# Designing a nanobody against a PaaX-like protein

The target was a PaaX-like C-terminal domain-containing protein from Nocardioidaceae.

Target sequence: MTWNQTHERYRLLNEAEAELRSGVARRLPWSPAHAEAFGTPERLAQALRHRWRIRFQAQLDPTLSQEEYEATFADLLADLAPLMGRIGTHEFREELADASA

Starting nanobody, numbered sequentially along its chain: DVQLVESGGGLVQPGGSLRLSCAASGFIFRTYAMGWFRQAPGKEREFIGAINKNGDETYYADSEQGRFTISRDNSKNTLYLQMNSLRPEDTAVYYCAKLRGLFLEGTTVSDAKYWGQGTLVTVSS

Every structure and change in binding described here was predicted by computation, and none was measured.

1. With the starting nanobody as the baseline, predicted affinity was about the same after E105L. The binder's E105, in CDR3, had no lasting contact with the target, while leucine lay against the target's W3, H7 and Y10. The backbone of binder R100 also gained a hydrogen bond to target R55. Leucine generally suits an aromatic surface, so the contacts did not explain the lack of benefit. The swap was not kept.

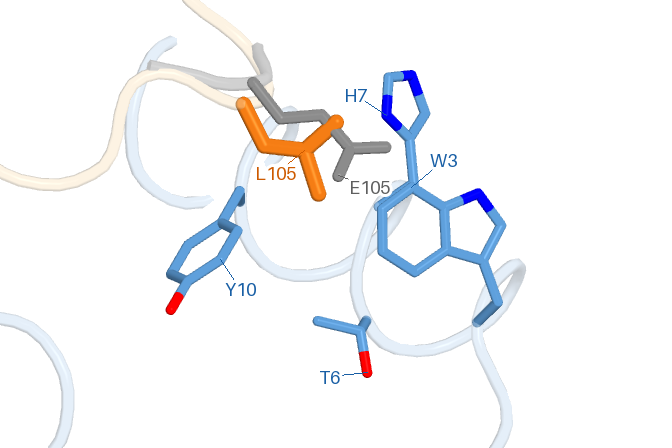
E105L beside target W3, T6, H7 and Y10, with the old binder laid onto the new pose, the old side chain in gray, the new one in orange and target residues in blue. Throughout, dashed lines are the polar contacts of just the one model drawn; the description keeps to bonds found in a majority of the models.

2. The R100S+K113D design fell far short of the baseline in predicted binding. Both of these CDR3 residues had formed salt bridges, R100 with the target's D79 and K113 with its D75, and without them the binder could not be placed reliably. Removing two positive charges and adding a negative one probably clashed with this acidic stretch of helix, although the effects of the two swaps could not be separated.

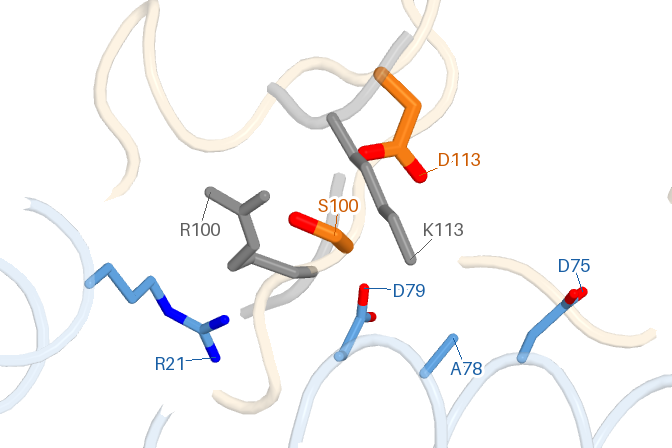
R100S+K113D near target R21, D75, A78 and D79.

3. Predicted affinity for R100W+K113M went down sharply from the baseline. These side chains were large but uncharged, so neither could replace the salt bridges to the target's D75 and D79, and no dependable binding arrangement emerged. The likely lesson was that hydrophobic bulk could not stand in for charge at this pair of binder positions.

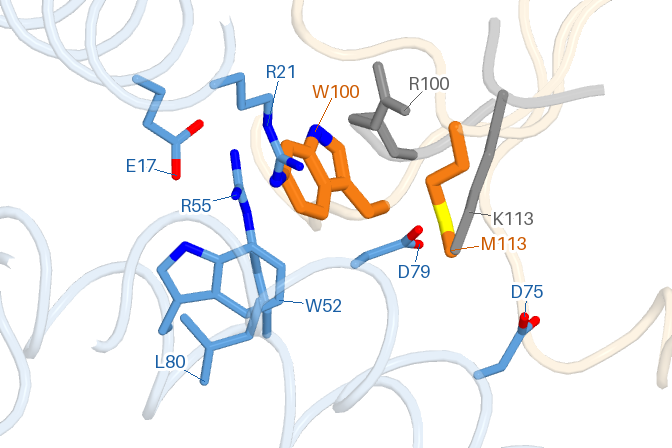
R100W+K113M among target residues including R21, W52, R55, D75 and D79.

4. The effect of R30E on modelled binding was highly detrimental. The binder's R30, in CDR1, had made a salt bridge with the target's E68 and hydrogen bonds to both the side chain and backbone of its T63. With glutamate there, the complex had no trustworthy structure. Reversing the charge would have put one acid next to another and removed the hydrogen bond donors, a plausible cause of the loss.

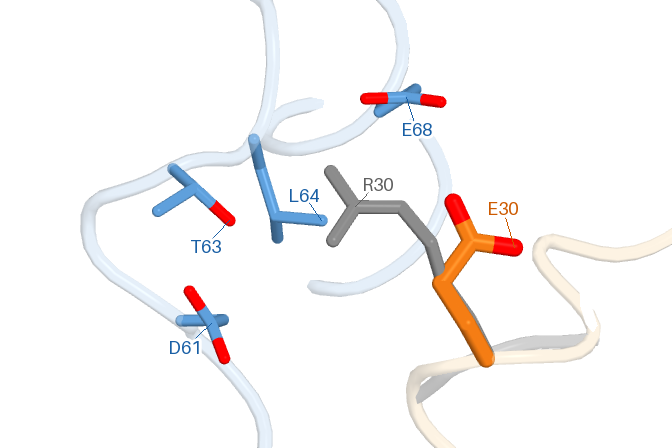
R30E laid onto the earlier design's pose, with target D61, T63, L64 and E68.

5. Given K113R, the binder was expected to bind better, and this design became the baseline. Lysine had formed a salt bridge with the target's D75 and only rested against D79. Arginine bridged to both aspartates and added a hydrogen bond to the D75 backbone. Its broad guanidinium group can donate hydrogen bonds in several directions, which probably suited two acids one helical turn apart.

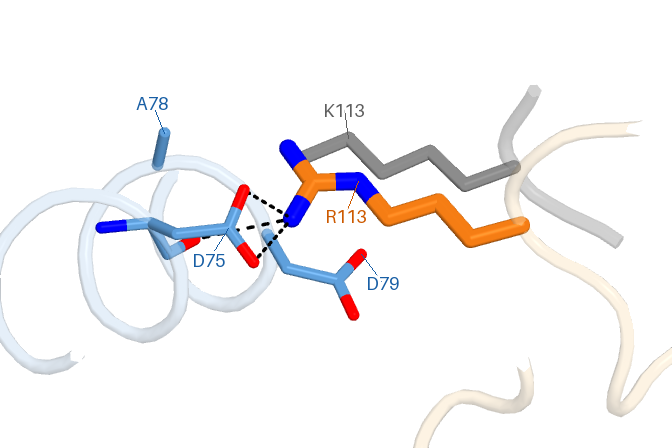
K113R with target D75, A78 and D79.

6. Set against the new baseline, R100P was inferior in computed binding. Proline touched the target's R55 and made a backbone hydrogen bond to its Q59, but the salt bridge to D79 was gone. The binder's R113 also changed partners, giving up target D75 for E17 and coming close to the positively charged R21 and R55. The cost therefore seemed to extend beyond the swapped residue to the surrounding charge network.

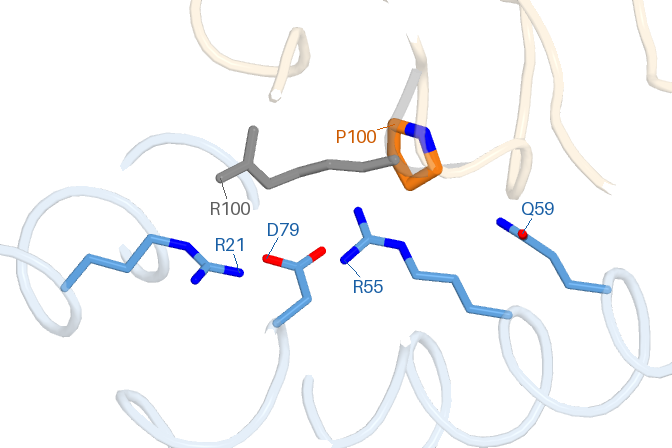
R100P with target R21, R55, Q59 and D79.

7. Following Y32R, predicted affinity decreased greatly relative to the baseline. The binder's Y32, in CDR1, had leaned on the target's Q59 and hydrogen bonded to its D75, whereas the arginine design found no convincing fit. A nearby acid was evidently not enough to make another positive charge welcome. One possible reason was that the binder's K98 and R113 already paired with that aspartate.

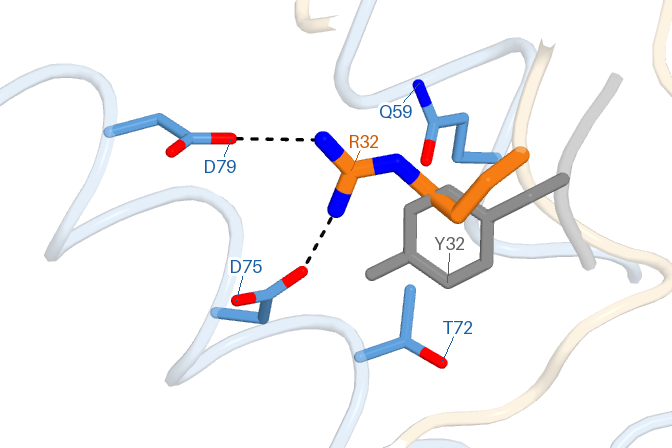
Y32R near target Q59, T72, D75 and D79.

8. The R30S design underperformed the baseline in modelled binding. Serine held no stable contact where arginine had engaged the target's T63 and E68, presumably because it was too short to reach them. Since serine brought no repelling charge, the result suggested that the arginine's contacts were valuable in themselves.

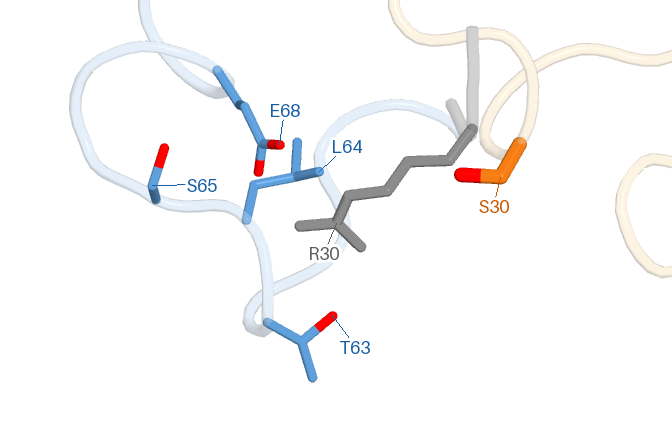
R30S with target T63, L64, S65 and E68.

9. Predicted affinity for T31Y dropped far below the baseline. The binder's T31, in CDR1, had nestled against the target's L64, and with tyrosine in its place the binder's position became uncertain. A large aromatic ring may simply have had no room beside this target loop, though there was no reliable structure to confirm it.

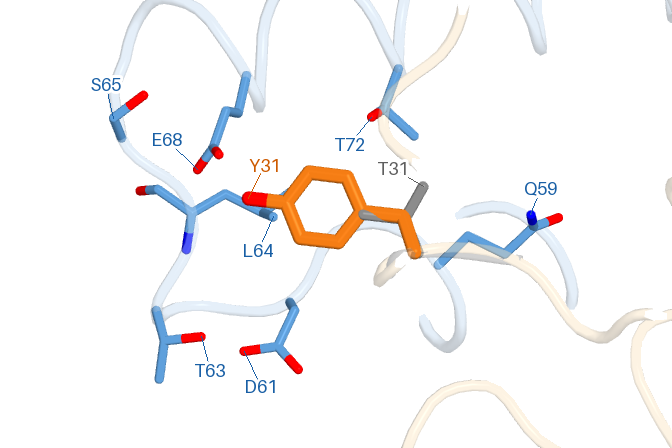
T31Y laid onto the earlier design's pose, among target residues including Q59, D61, L64 and T72.

10. The predicted effect of I28V on binding was favorable, and the swap joined K113R in the baseline. At this CDR1 position, isoleucine and valine both sat against the target's E68. Valine kept the branched, nonpolar shape while being one carbon smaller. That may have eased the fit, but the contacts showed no clear reason for the gain.

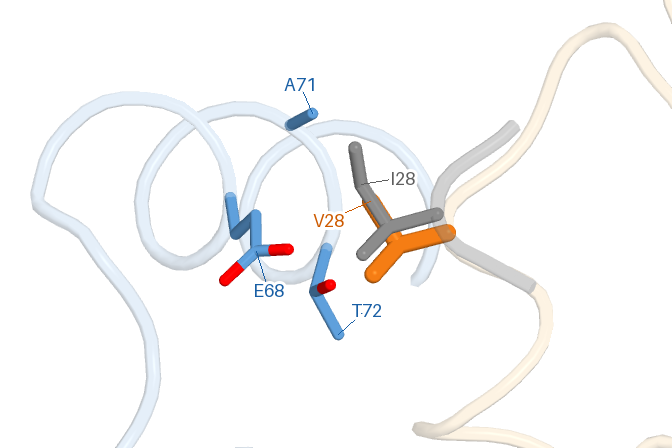
I28V with target E68, A71 and T72.

11. With T31S+D111N, the binder was predicted to bind much worse. In the current baseline, its T31 touched the target's L64, hydrogen bonded to T72 and reached Q59 through its own backbone, while its D111, in CDR3, hydrogen bonded to target N14. The double swap left no credible docked structure. It removed only a methyl group and a negative charge, and either change, or both together, could have been responsible.

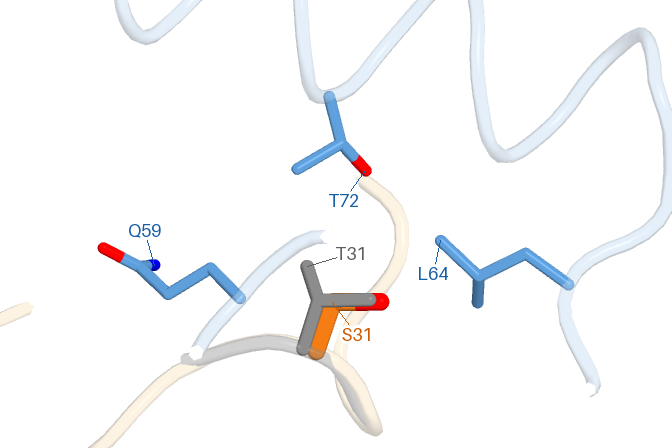
T31S laid onto the earlier design's pose, with target Q59, L64 and T72.

12. When E105L was compared with the current baseline, its predicted binding was weaker. The context had changed since the first design: the binder's E105 now rested on the target's W3 and hydrogen bonded to its H7. Leucine kept only the W3 contact. Having a hydrogen bond to lose may explain why a previously neutral swap now carried a cost when made alone.

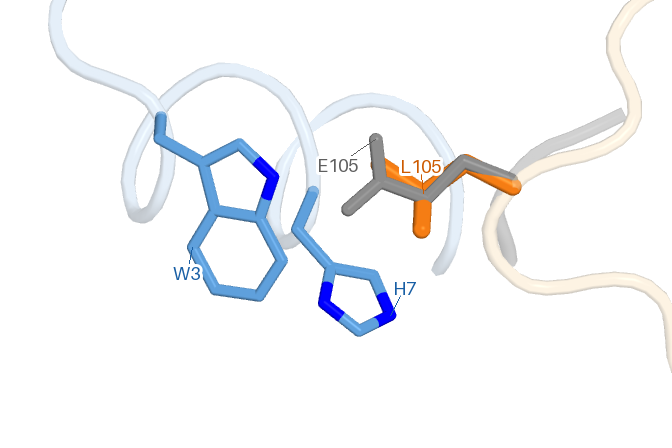
E105L with target W3 and H7.

13. Computed affinity after Y32L+L102D stayed near that of the baseline, which was retained. The binder's L32 still touched target Q59 but lacked tyrosine's hydrogen bond to D75, and D102, in CDR3, gave up leucine's contact with target A58. Elsewhere, binder V28, T31 and R100 gained contacts with target L64, D61 and R55, respectively. Binder R30 lost its bond to the target's T63 backbone, and T31 lost its hold on target Q59 and L64. These gains and losses may have roughly cancelled.

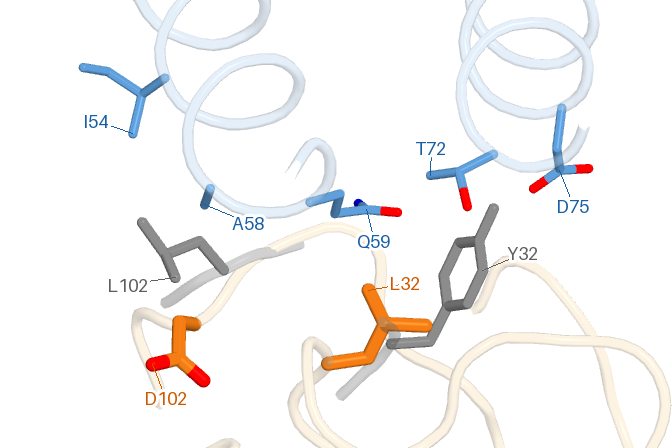
Y32L+L102D with target I54, A58, Q59, T72 and D75.

14. The T31V design paralleled the baseline in predicted binding and was not carried forward. Valine kept the backbone hydrogen bond to the target's Q59 and settled against that residue, giving up threonine's contacts with L64 and T72. Binder R30 also lost its bond to the target's T63 backbone. Valine and threonine are nearly the same shape, so compact size appeared to matter more here than the hydroxyl group.

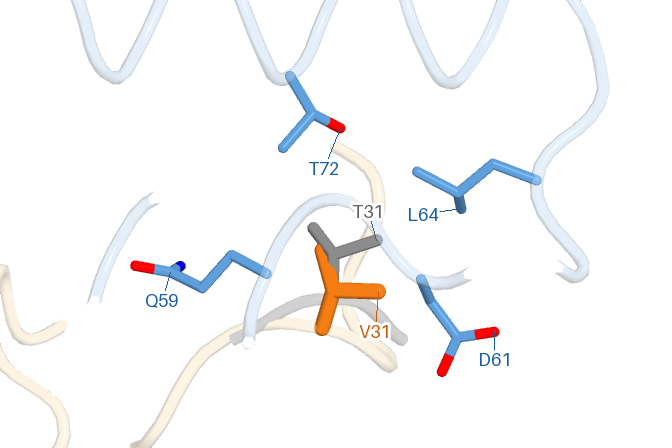
T31V with target Q59, D61, L64 and T72.

15. Predicted affinity for R100S+D111S went down. The binder's S100 made a backbone hydrogen bond to target R55 in place of arginine's salt bridge to D79, and S111 no longer held target N14. Binder L102 gained contacts with target I54 and R55, but F103 left target Y10, and R113 let go of target D75 and approached the like-charged R21. The disturbance of R113 echoed R100P, pointing toward the loss of R100, although D111S could also have contributed.

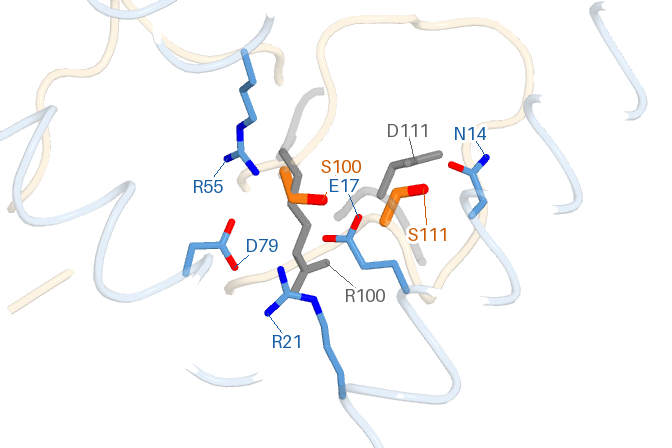
R100S+D111S with target N14, E17, R21, R55 and D79.

16. R30Y had a detrimental effect on computed binding. Tyrosine lay against the target's L64 and E68 and hydrogen bonded to the latter, but arginine's salt bridge and its bonds to target T63 disappeared. So did the backbone bond from binder T31 to target Q59. Together with the glutamate and serine designs, this suggested that the position needed both reach and positive charge.

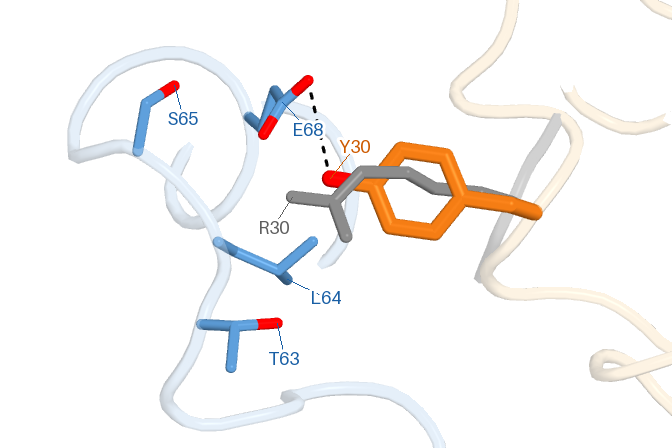
R30Y with target T63, L64, S65 and E68.

17. Given L102N+E105L, the binder was expected to bind better, and both swaps entered the baseline. Its N102 only grazed the target's A58 and Q59, where leucine had sat against A58, and L105 kept the contact with target W3 but lost the hydrogen bond to H7. Meanwhile, binder Y32 gained a contact with target T72, and binder S110 a hydrogen bond to target N14. E105L alone had hurt this same baseline, so the gain seemed to depend on L102N, by itself or in combination, perhaps through a resettling of CDR3.

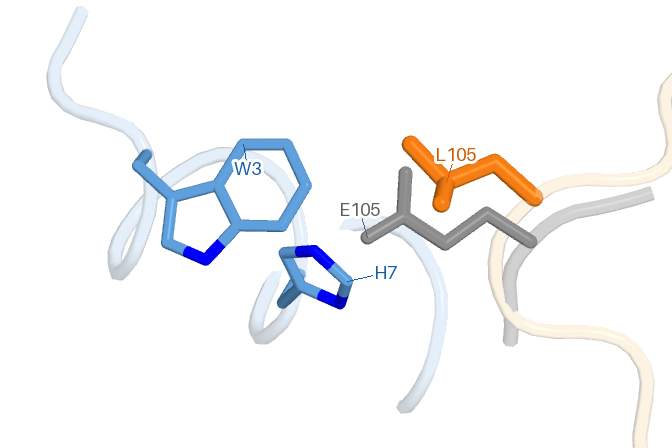
E105L alongside target W3 and H7.

18. Set against that baseline, R100Y was far inferior in predicted binding. Tyrosine fitted against the target's W52, R55, L76 and D79, replacing the D79 salt bridge with a hydrogen bond. Binder T31 gained a bond to the target's Q59 backbone but lost the one to T72, and binder S110 lost its bond to target N14. The extra packing apparently could not make up for the missing charge and these shifts.

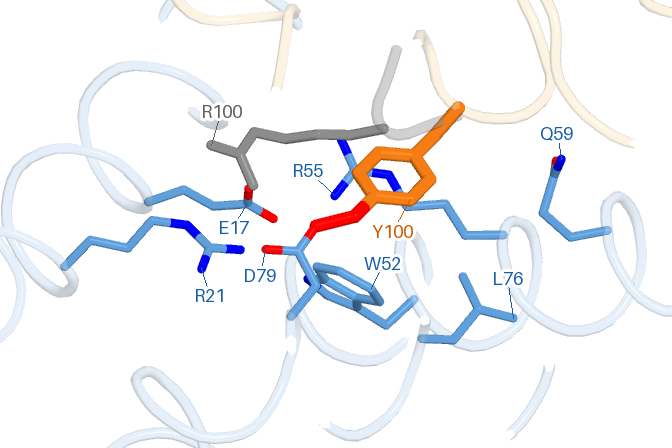
R100Y among target residues including R21, W52, R55, L76 and D79.

19. After V28T+K53R, modelled affinity decreased steeply from the baseline. The binder's T28 still touched target E68, and R53, in CDR2, kept lysine's salt bridge to target D61 and hydrogen bond to the A58 backbone. New packing appeared between R53 and target D61 and between binder L105 and target H7, while binder T31 and S110 lost their hydrogen bonds to target T72 and N14. Those two losses recalled R100Y, but the contacts did not fully explain so large a drop or single out either swap.

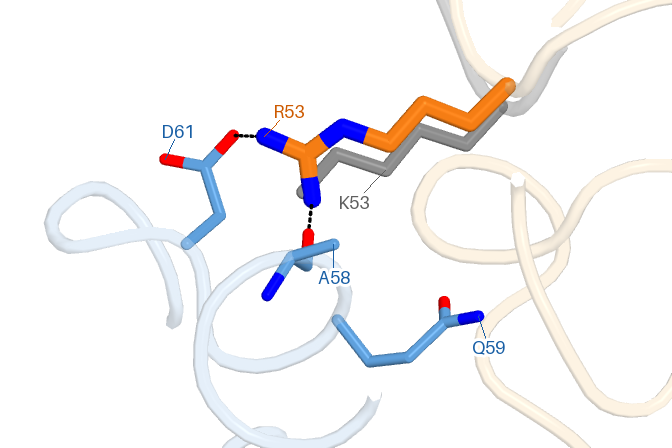
K53R with target A58, Q59 and D61.

The best design overall was number 17, which carried I28V+L102N+E105L+K113R. It was predicted to bind far better than the starting nanobody, with moderate confidence in the modelled interface.

Final sequence: DVQLVESGGGLVQPGGSLRLSCAASGFVFRTYAMGWFRQAPGKEREFIGAINKNGDETYYADSEQGRFTISRDNSKNTLYLQMNSLRPEDTAVYYCAKLRGNFLLGTTVSDARYWGQGTLVTVSS

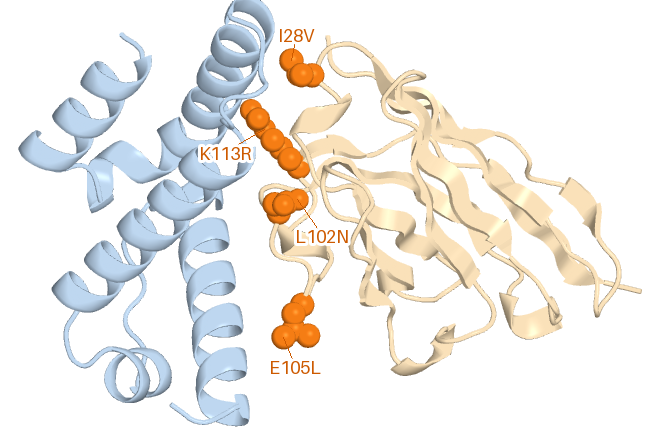
The whole final complex, with the target in pale blue, the binder in pale orange and the side chains that differ from the start as orange spheres.

The predictions favored a binder that met this target's acidic residues with well-placed positive charges. In CDR3, that meant arginine at 100 for the target's D79 and arginine at 113 to span its D75 and D79. In CDR1, it meant arginine at 30 for the target's E68 and T63. Binder K53 and K98 completed the pattern by pairing with target D61 and D75, although K53 was never changed alone and K98 was never changed at all.

Around those charges, the predictions favored compact, branched side chains: valine at binder position 28, and threonine or valine at 31. Tyrosine at 32 suited the target's Q59, T72 and D75, though leucine was tolerated alongside L102D. Binder F103 and D111 met target Y10, S110 reached target N14, and leucine at 105, against target W3, was part of an improvement only when joined by asparagine at 102.

The changes to avoid, according to the predictions, were replacing the binder's R30 or R100, even with an aromatic residue that added packing, and putting a bulky ring at 31 or an arginine at 32. The mild-looking pairs T31S+D111N and V28T+K53R were also strongly disfavored, so chemical similarity was no guarantee that a swap would be tolerated.